Client: The target is the N-terminal part of Rnk from Vibrio, and the binder is a nanobody.
Target sequence: MPKSITITTVDYQHISSLLDNMPTLTEDMTQLEDEINRAEIVSPHEIKNNIVTMNSTVSFKFTDEDDVIEKILVYPHQVNSNQHISILAPIGMALLGLKIGQSIDWALPNGKRKTIQIIDVIYQPETSIP
Starting nanobody: QVQLQESGGGLVQAGGSLRLSCAASGSTFNIDAYGWYRQAPGKQREFVAISVRKRTGYAGSVKGRFTISRDNAKNTVYLQMNSLEPEDTAVYYCNVVQNGAEYWGQGTQVTVSA

In silico complex, binder last:
């Protein structure tokens, strides 16, 4: 079954605008478009604090490895370090809308498949204090 | 700036339909998104529907029953509400996003009786 995610109205608007401004969509971008078109949409006040949103700091791991990876999920213009993963990168697209403990299959460039599991949502802008 | 005026609210029996309208006026150049939100007594305002250019999205509680549409020539957004339930009773607000700024209407009351 295709991935079903929950996203905020703000993220829906910004991702929609990002995709609409692309002259052509790659296959991965088309998959992102399909995901947001079927997403459950909530206001920022309604989203649960265990869900990966744009600008969240997320820790995750590949289930066959011990290392936990920490990244900030961002829009392309926000990328300025190796701590950032763009929403347009394949891993970035996979992380959006997942919740703590959820796993998803991810295909490596070499054709092997790995499972990504969300360990924590360390920072979520929607529920953090100012 | 953008001014918004909602209309079409009222009293309807469960199972019925209403169509809300929201007319935008003023500096309506390049509106990014139209939205509908609602607020029931004692509750926080919640998302109902959004239109971003050609895309539409809905809250899970209204998906399949409500339809957002827009008429760009009239700078108007609509919310067609079918199969109404008492839980849909709320003040419904129109929202516009333009150049990152949000504008809100005054709201229109929808009351669904059992």
């Amino acid at each position: 079954m295709p991935k079903s995610i929950t996203i905020t109205t703000v993220d829906y608007q910004h991702i929609s605008s990002l995709l609409d401004n692309m002259p052509t969509l790659t296959e991965d971008m088309t998959q992102l478009e399909d995901e947001i078109n079927r997403a459950e949409i909530v206001s920022p006040h309604e989203i649960k604090n265990n869900i990966v949103t744009m600008n969240s700091t997320v820790s995750f791991k590949f289930t066959d490895e011990d290392d936990v990876i920490e990244k900030i999920l961002v829009y392309p213009h926000q990328v300025n370090s190796n701590q950032h993963i763009s929403i347009l990168a394949p891993i970035g697209m996979a992380l959006l809308g997942l919740k703590i403990g959820q796993s998803i299959d991810w295909a490596l460039p070499n054709g092997k498949r790995k499972t990504i599991q969300i360990i924590d949502v360390i920072y979520q802008p929607e529920t953090s204090i100012p | 700036q953008v001014q918004l005026q909602e209309s079409g609210g009222g009293l309807v029996q469960a199972g019925g339909s209403l169509r809300l309208s929201c007319a935008a006026s003023g500096s309506t150049f390049n509106i990014d998104a139209y939205g509908w939100y609602r607020q029931a007594p004692g509750k926080q305002r919640e998302f109902v529907a959004i239109s971003v250019r050609k895309r539409t999205g809905y809250a899970g509680s209204v998906k399949g029953r409500f339809t957002i549409s827009r008429d760009n020539a009239k700078n108007t957004v609509y919310l067609q509400m079918n199969s109404l339930e008492p839980e849909d009773t709320a003040v419904y607000y129109c929202n516009v996003v333009q150049n990152g700024a949000e504008y809100w209407g005054q709201g229109t009351q929808v009351t669904v009786s059992a």
What is this target, and where does the nanobody sit on it?

Consultant: Rnk is known as a regulator of nucleoside diphosphate kinase, and the stretch shown may be one domain of it. Structures and binding effects here are all inferred by computation, not observed. Numbering simply counts along each chain as shown, so it won't match standard antibody schemes.

The modelled site is mostly helical. The target offers Y12, Q13 and S16, then two acids, D20 and E33, with T9 and I41 at one edge. The nanobody covers it mainly with CDR2: I50 and V52 rest on the target's Y12, R53 pairs with D20, and R55 pairs with D20 and E33. A33 in CDR1 and V97 in CDR3 touch Q13, while framework F47 covers T9 and I41. One blemish is the binder's own E46, which sits near the target's E46, like charge facing like.

Client: Start with V52T, in the middle of CDR2. What does it do?

Consultant: Predicted binding is unchanged, so the starting design remains the baseline. V52 touches the target's Y12, Q13 and S16; T52 keeps Y12 and S16 but loses Q13. The two side chains are similar in size, which may be why so little shifts.

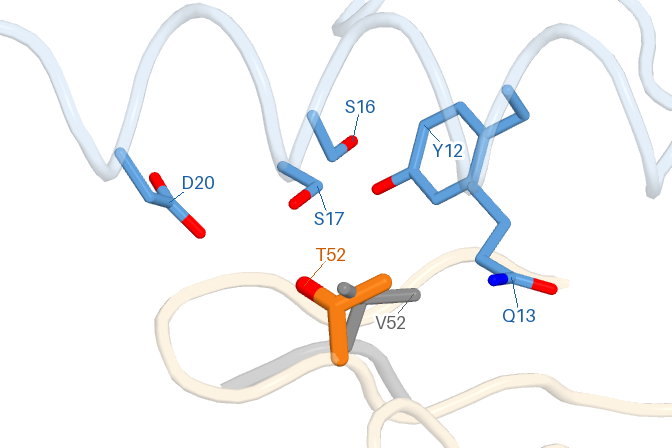
V52T, with the old side chain in gray, the new one in orange and target residues including Y12, Q13 and S16 in blue. Throughout, dashed lines are the polar contacts of just the one model drawn; the text goes by what most predictions agree on, which may be fewer bonds.

Client: Next is V97L, in CDR3. How does it fare?

Consultant: It ranks lower, and V97 stays. That valine lies against the target's Q13, whereas the model finds no reliable placement for L97. Leucine is bulkier, so space may be short here, though that is only an inference.

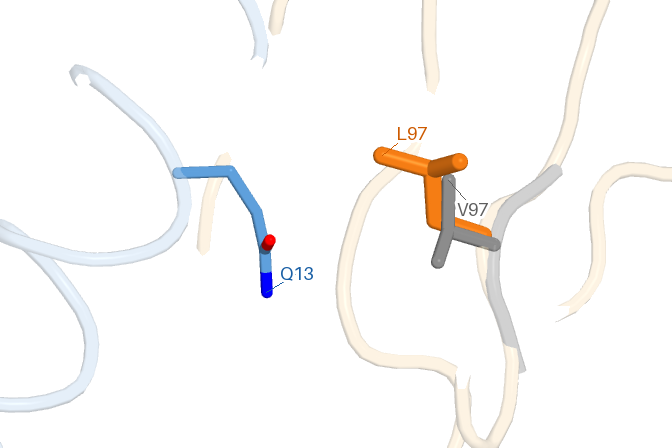
V97L beside the target's Q13.

Client: Take two changes together: I50R in CDR2 and V97H in CDR3.

Consultant: Predicted affinity is much lower, and the baseline is kept. Originally I50 touches the target's Y12 and V97 touches Q13; neither replacement is placed with confidence. Putting a charged arginine where a greasy side chain met an aromatic ring is a plausible problem, but the pair can't be separated.

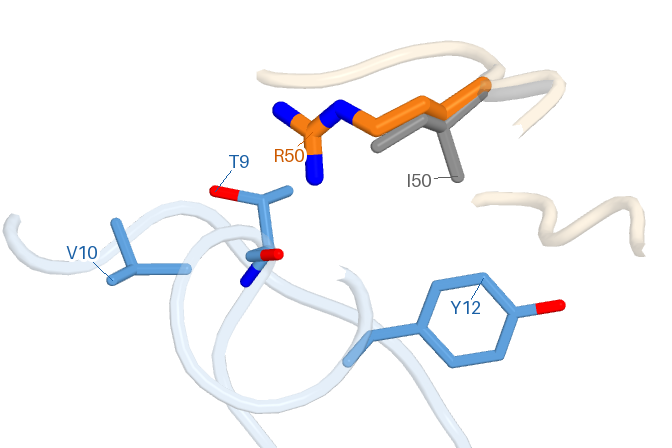
I50R, laid onto the earlier design's pose, near the target's T9, V10 and Y12.

Client: What about F29S in CDR1 with V52S in CDR2?

Consultant: This pair is predicted to destabilize the complex strongly, so it is dropped. F29 has no steady contact with the target, while V52 covers Y12, Q13 and S16. S52 is smaller and may cover less, but its position is uncertain, and the contacts don't show which change does the harm.

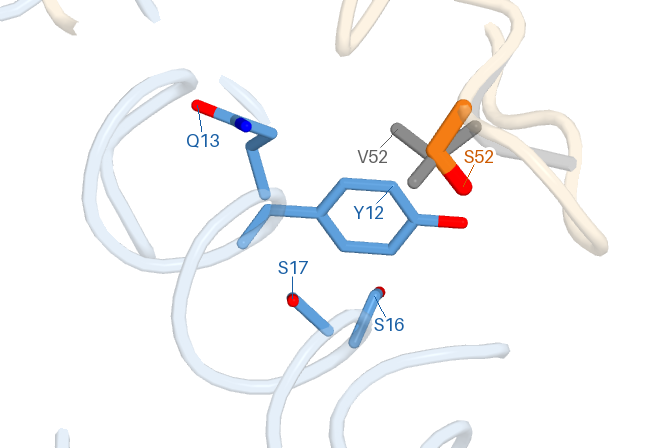
V52S, with the target's Y12, Q13, S16 and S17.

Client: Now R55M and T56V, neighbors in CDR2.

Consultant: Predicted binding is reduced, and the baseline stands. R55 bonds to the backbone of the target's S16 and forms salt bridges with D20 and E33. M55 still touches Y12, S16, E33 and I36, but an uncharged side chain can't pair with the acids, a likely cost. Position 56 keeps its hydrogen bond to Y12, which comes from the binder's backbone.

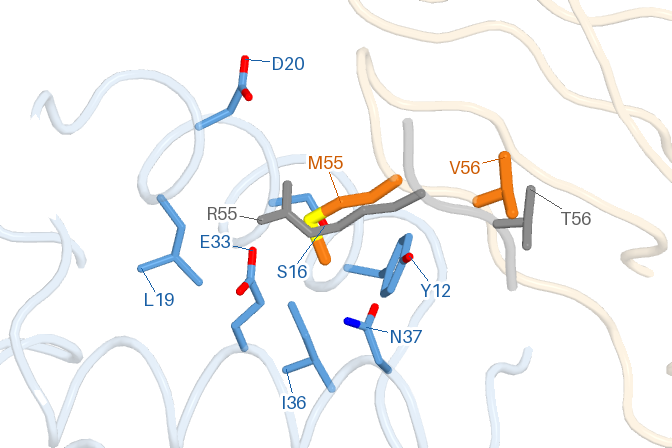
R55M and T56V, with target residues including Y12, S16, D20 and E33.

Client: How about D32Y in CDR1 and Y58L at the end of CDR2?

Consultant: The variant ranks far lower and isn't carried forward. Both original residues are marginal: D32 grazes the target's Q13, and Y58 grazes I41. Neither new side chain has a dependable position, so the contacts don't explain the size of the drop.

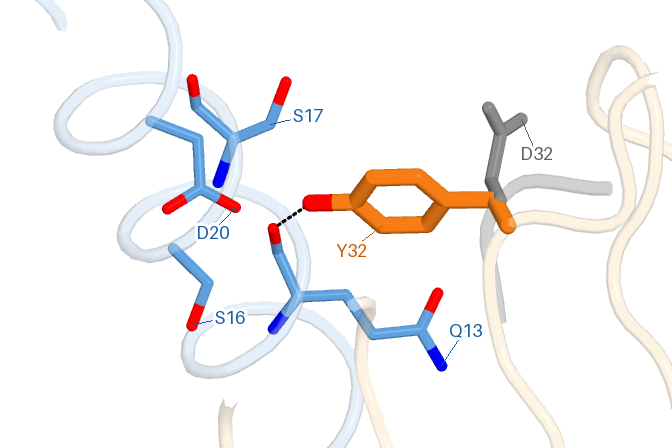
D32Y, with the target's Q13, S16, S17 and D20.

Client: D32S in CDR1, then, paired with T56F in CDR2?

Consultant: No real difference is predicted, and the baseline doesn't move. S32 gives up only the slight touch on the target's Q13. F56 keeps the backbone hydrogen bond to Y12, as it can, because that bond doesn't depend on the side chain. Nearby, I50 picks up Q13 as V97 lets it go.

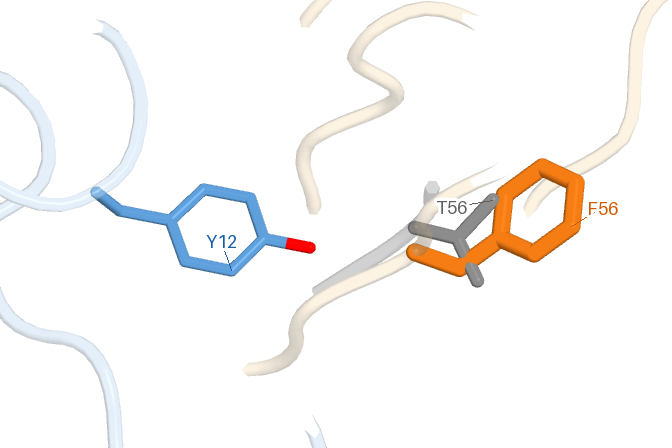
T56F, next to the target's Y12.

Client: Consider R53Y by itself, in CDR2.

Consultant: Predicted affinity is lower, so R53 is retained. The arginine holds the target's D20 through a salt bridge. Tyrosine has no positive charge to replace it, which probably matters, and Y53 has no settled position in the model.

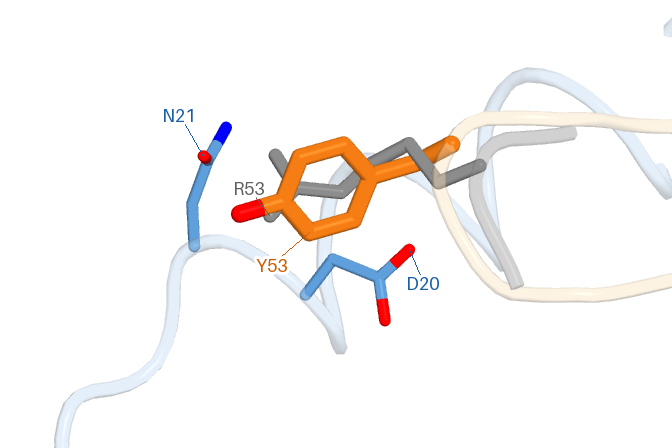
R53Y, near the target's D20 and N21.

Client: And I50V together with R53N, both in CDR2?

Consultant: Expected binding falls sharply, and neither change is kept. I50 covers the target's Y12, and R53 pairs with D20. Valine is smaller than isoleucine and asparagine is uncharged, so both contacts could weaken. The model places neither residue clearly, and the blame can't be divided.

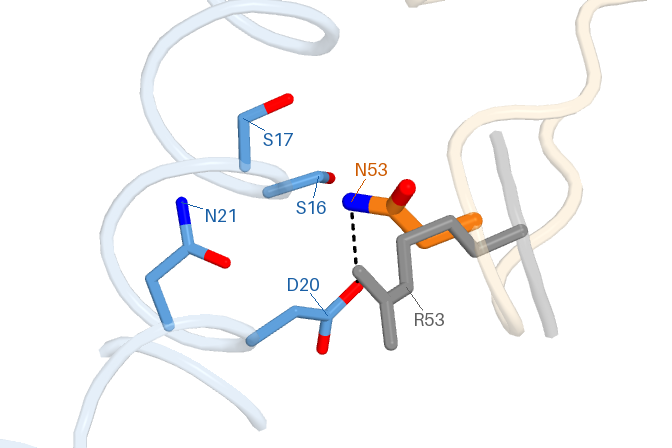
R53N, with the target's S16, S17, D20 and N21.

Client: What happens with R55E in CDR2 and V97Y in CDR3?

Consultant: Predicted binding is greatly reduced, leaving the baseline as it is. R55E swaps a positive charge for a negative one beside the target's D20 and E33, so repulsion is a reasonable suspect. V97Y also puts a much larger side chain near Q13. Both positions are uncertain in the model, and the two effects stay tangled.

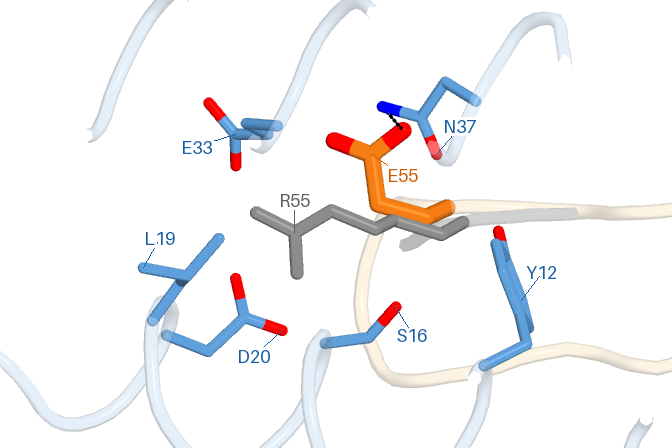
R55E, with target residues including S16, D20, E33 and N37.

Client: Try I50V again, this time with Y58L.

Consultant: This one, too, is predicted to destabilize the complex badly, and it goes no further. I50 normally rests on the target's Y12, and Y58 brushes I41. Both replacements are smaller and may fill the surface less well, but neither is confidently placed.

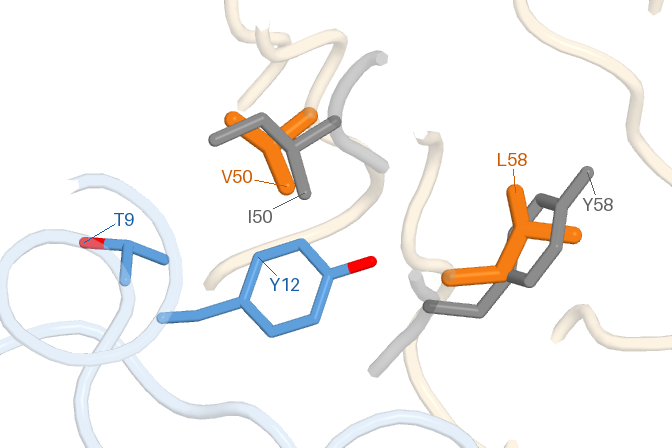
I50V and Y58L, with the target's T9 and Y12.

Client: T56N in CDR2 comes with G100D in CDR3. What is the effect?

Consultant: The variant ranks higher and becomes the new baseline. N56 keeps the backbone hydrogen bond to the target's Y12. G100 has no steady contact, while D100 forms a hydrogen bond to H14. Glycine has no side chain to offer such a bond, so D100 may help, but the pair doesn't prove which change matters.

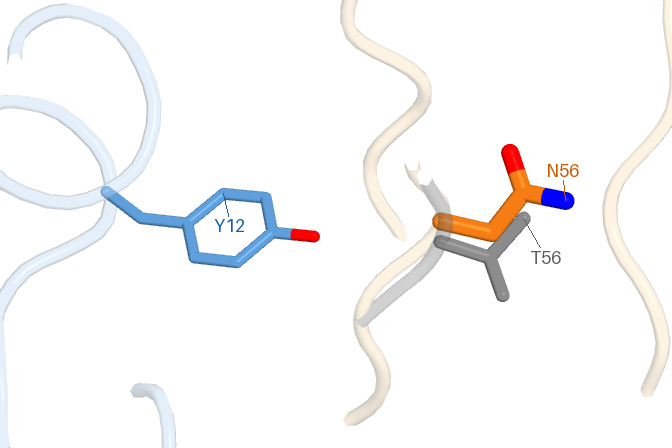
T56N, next to the target's Y12.

Client: On that baseline, take K54R and R55N, side by side in CDR2.

Consultant: Predicted binding is improved again, and both changes are carried forward. K54 only grazes the target's D20, whereas R54 forms salt bridges with D20 and E33. R55 gives up its own pairing with those acids, and N55 instead hydrogen-bonds to E33 and N37. The positive charge has in effect moved one position along, freeing 55 for a polar role; that is an inference about the pair, not about either change alone. R53 also pairs with D20, and G57 gains a backbone bond to Y12.

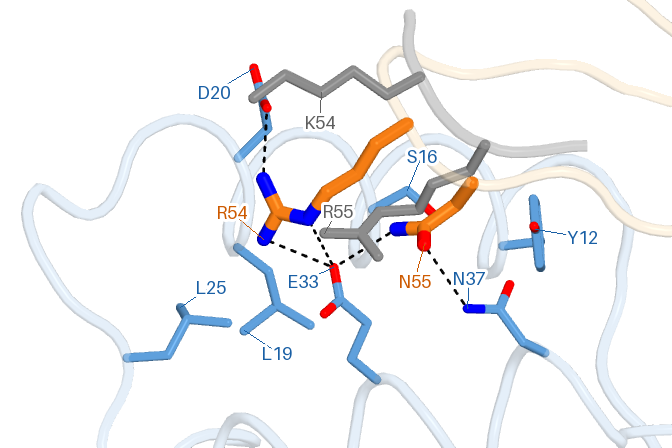
K54R and R55N, with target residues including D20, E33 and N37.

Client: Now N55L alone, on the updated baseline.

Consultant: Predicted affinity drops steeply, so N55 stays. L55 still touches the target's S16 and E33, but its hydrogen bonds to E33 and N37 are gone, as is G57's backbone bond to Y12. Leucine can't make polar side-chain bonds, which likely explains much of the loss.

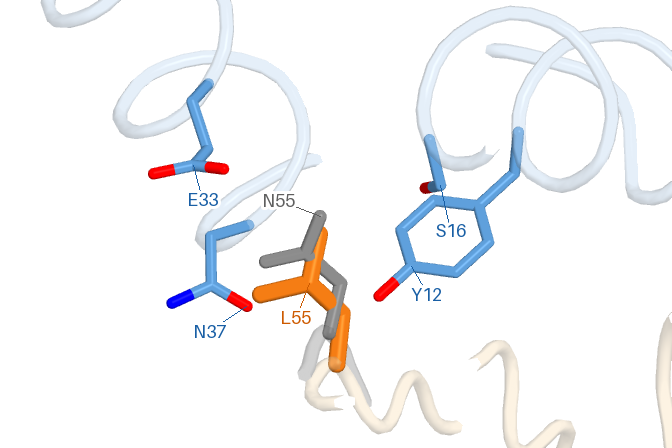
N55L, with the target's Y12, S16, E33 and N37.

Client: What of R54H and Y58D, both in CDR2?

Consultant: It ranks far below the baseline, which is unchanged. R54 bridges the target's D20 and E33; H54 merely touches D20. Histidine is usually less positively charged than arginine, a plausible weakness beside two acids. R53 loses its pairing with D20, and N55 leaves E33. New hydrogen bonds, from N55 to Y12 and D100 to H14, evidently don't compensate. D58 still only grazes I41, and its share is unknown.

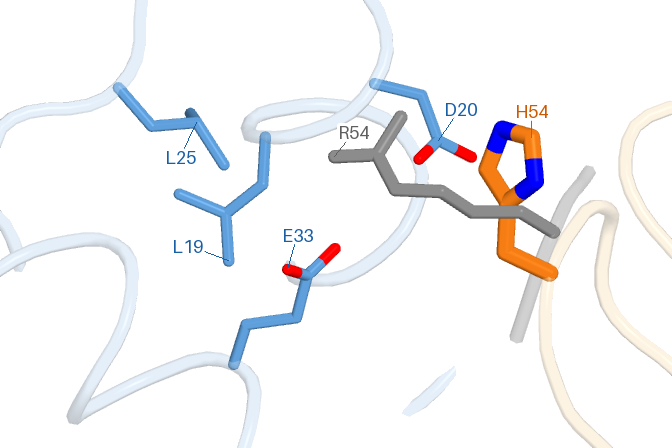
R54H, with the target's L19, D20, L25 and E33.

Client: V52T returns, now beside R54 and N55. What does it do here?

Consultant: This time it is predicted to stabilize the complex, and T52 joins the baseline. It touches the target's Y12, Q13 and S16, as V52 does, and adds a hydrogen bond to S16 that is absent when the same change is made in the starting design. Threonine's hydroxyl makes such a bond possible. R54 also gains contacts with L19, D20 and E33, although A33 leaves Q13 and R53 gives up its salt bridge with D20.

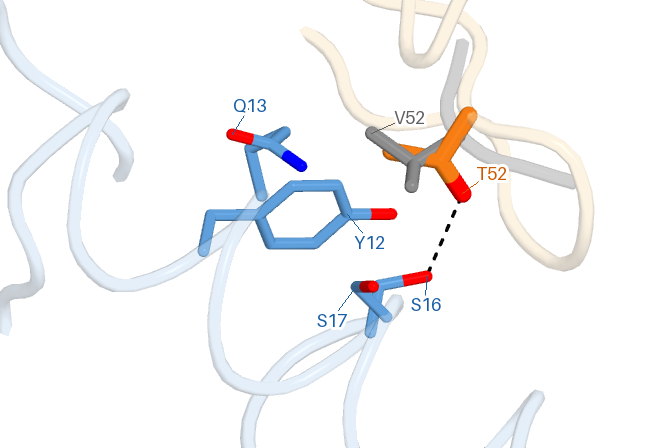
V52T on the later baseline, with the target's Y12, Q13, S16 and S17.

Client: How does R54G do, on its own?

Consultant: Predicted binding is reduced, and R54 remains. The arginine covers the target's L19, D20, L25 and E33 and pairs with E33. G54 offers only a backbone hydrogen bond to D20, and N55's added bond to N37 doesn't make up the difference. Losing both bulk and charge is the likely reason.

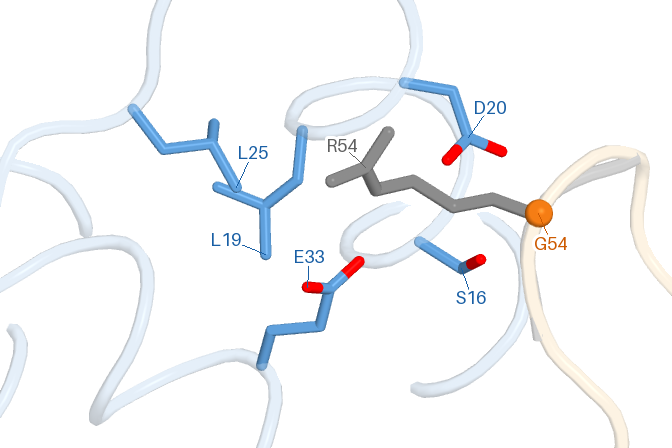
R54G, with the target's S16, L19, D20, L25 and E33.

Client: Last, I50Q with R53Y, again in CDR2.

Consultant: The pair is predicted to weaken binding severely and is set aside. I50 rests on the target's Y12, where polar glutamine may suit the ring less well. R53 by now only grazes D20. Neither new side chain is placed reliably, so the contacts can't apportion the loss.

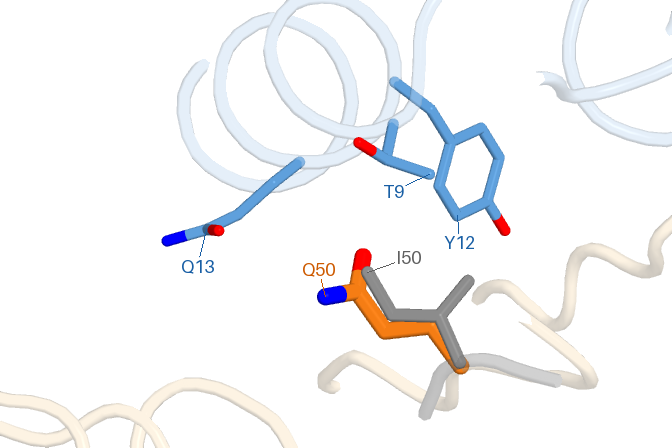
I50Q, with the target's T9, Y12 and Q13.

Client: Which design is best overall, then?

Consultant: The baseline with V52T, K54R, R55N, T56N and G100D, which ranks far higher than the start in the predictions.
Final nanobody: QVQLQESGGGLVQAGGSLRLSCAASGSTFNIDAYGWYRQAPGKQREFVAISTRRNNGYAGSVKGRFTISRDNAKNTVYLQMNSLEPEDTAVYYCNVVQNDAEYWGQGTQVTVSA

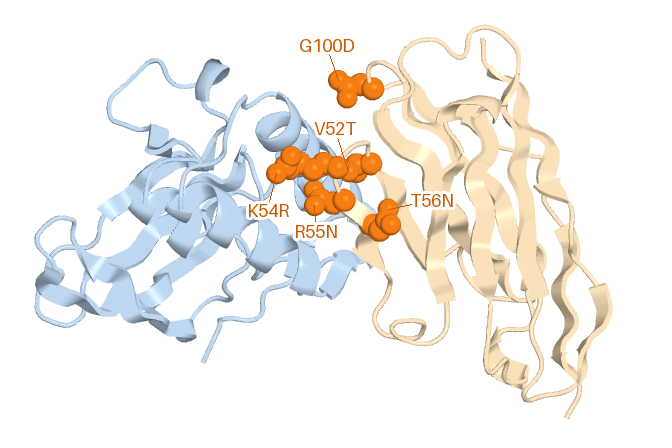
The whole final complex, target in pale blue and nanobody in pale orange, with the side chains that differ from the start as orange spheres.

Client: What does this target want from a binder?

Consultant: The predictions favor a CDR2 that matches each patch of the helical surface. Opposite the target's D20 and E33, they favor a long, positively charged side chain at 54: glycine there ranks lower, and histidine does much worse, though alongside Y58D. Next to it, 55 wants a polar residue that can reach S16, E33 and N37. Asparagine suits it once R54 is present; leucine doesn't, and methionine and glutamate also lose ground, each in a pair.

At 52, a small side chain that can both touch Y12 and bond to S16 does best, but threonine's benefit appears only in the later background. Position 50 favors isoleucine against Y12: arginine, valine and glutamine all accompany large losses, always with a second change. At 56 and 57, the backbone bonds to Y12 matter more visibly than the side chains.

Client: And what should a designer avoid?

Consultant: Avoid negative charge facing D20 and E33, and be wary of larger residues than valine at 97, where leucine alone ranks lower. Keep R53 as well: tyrosine alone is unfavorable in the starting design, even though R53's grip on D20 fades later. Y58 is best left alone, since every variant that changes it does far worse, but never in isolation. D100 is promising for its bond to H14, with its separate value unproven. F47, over T9 and I41, and the binder's E46, close to the target's E46, are never varied, so the predictions leave open whether removing that like-charge contact would help.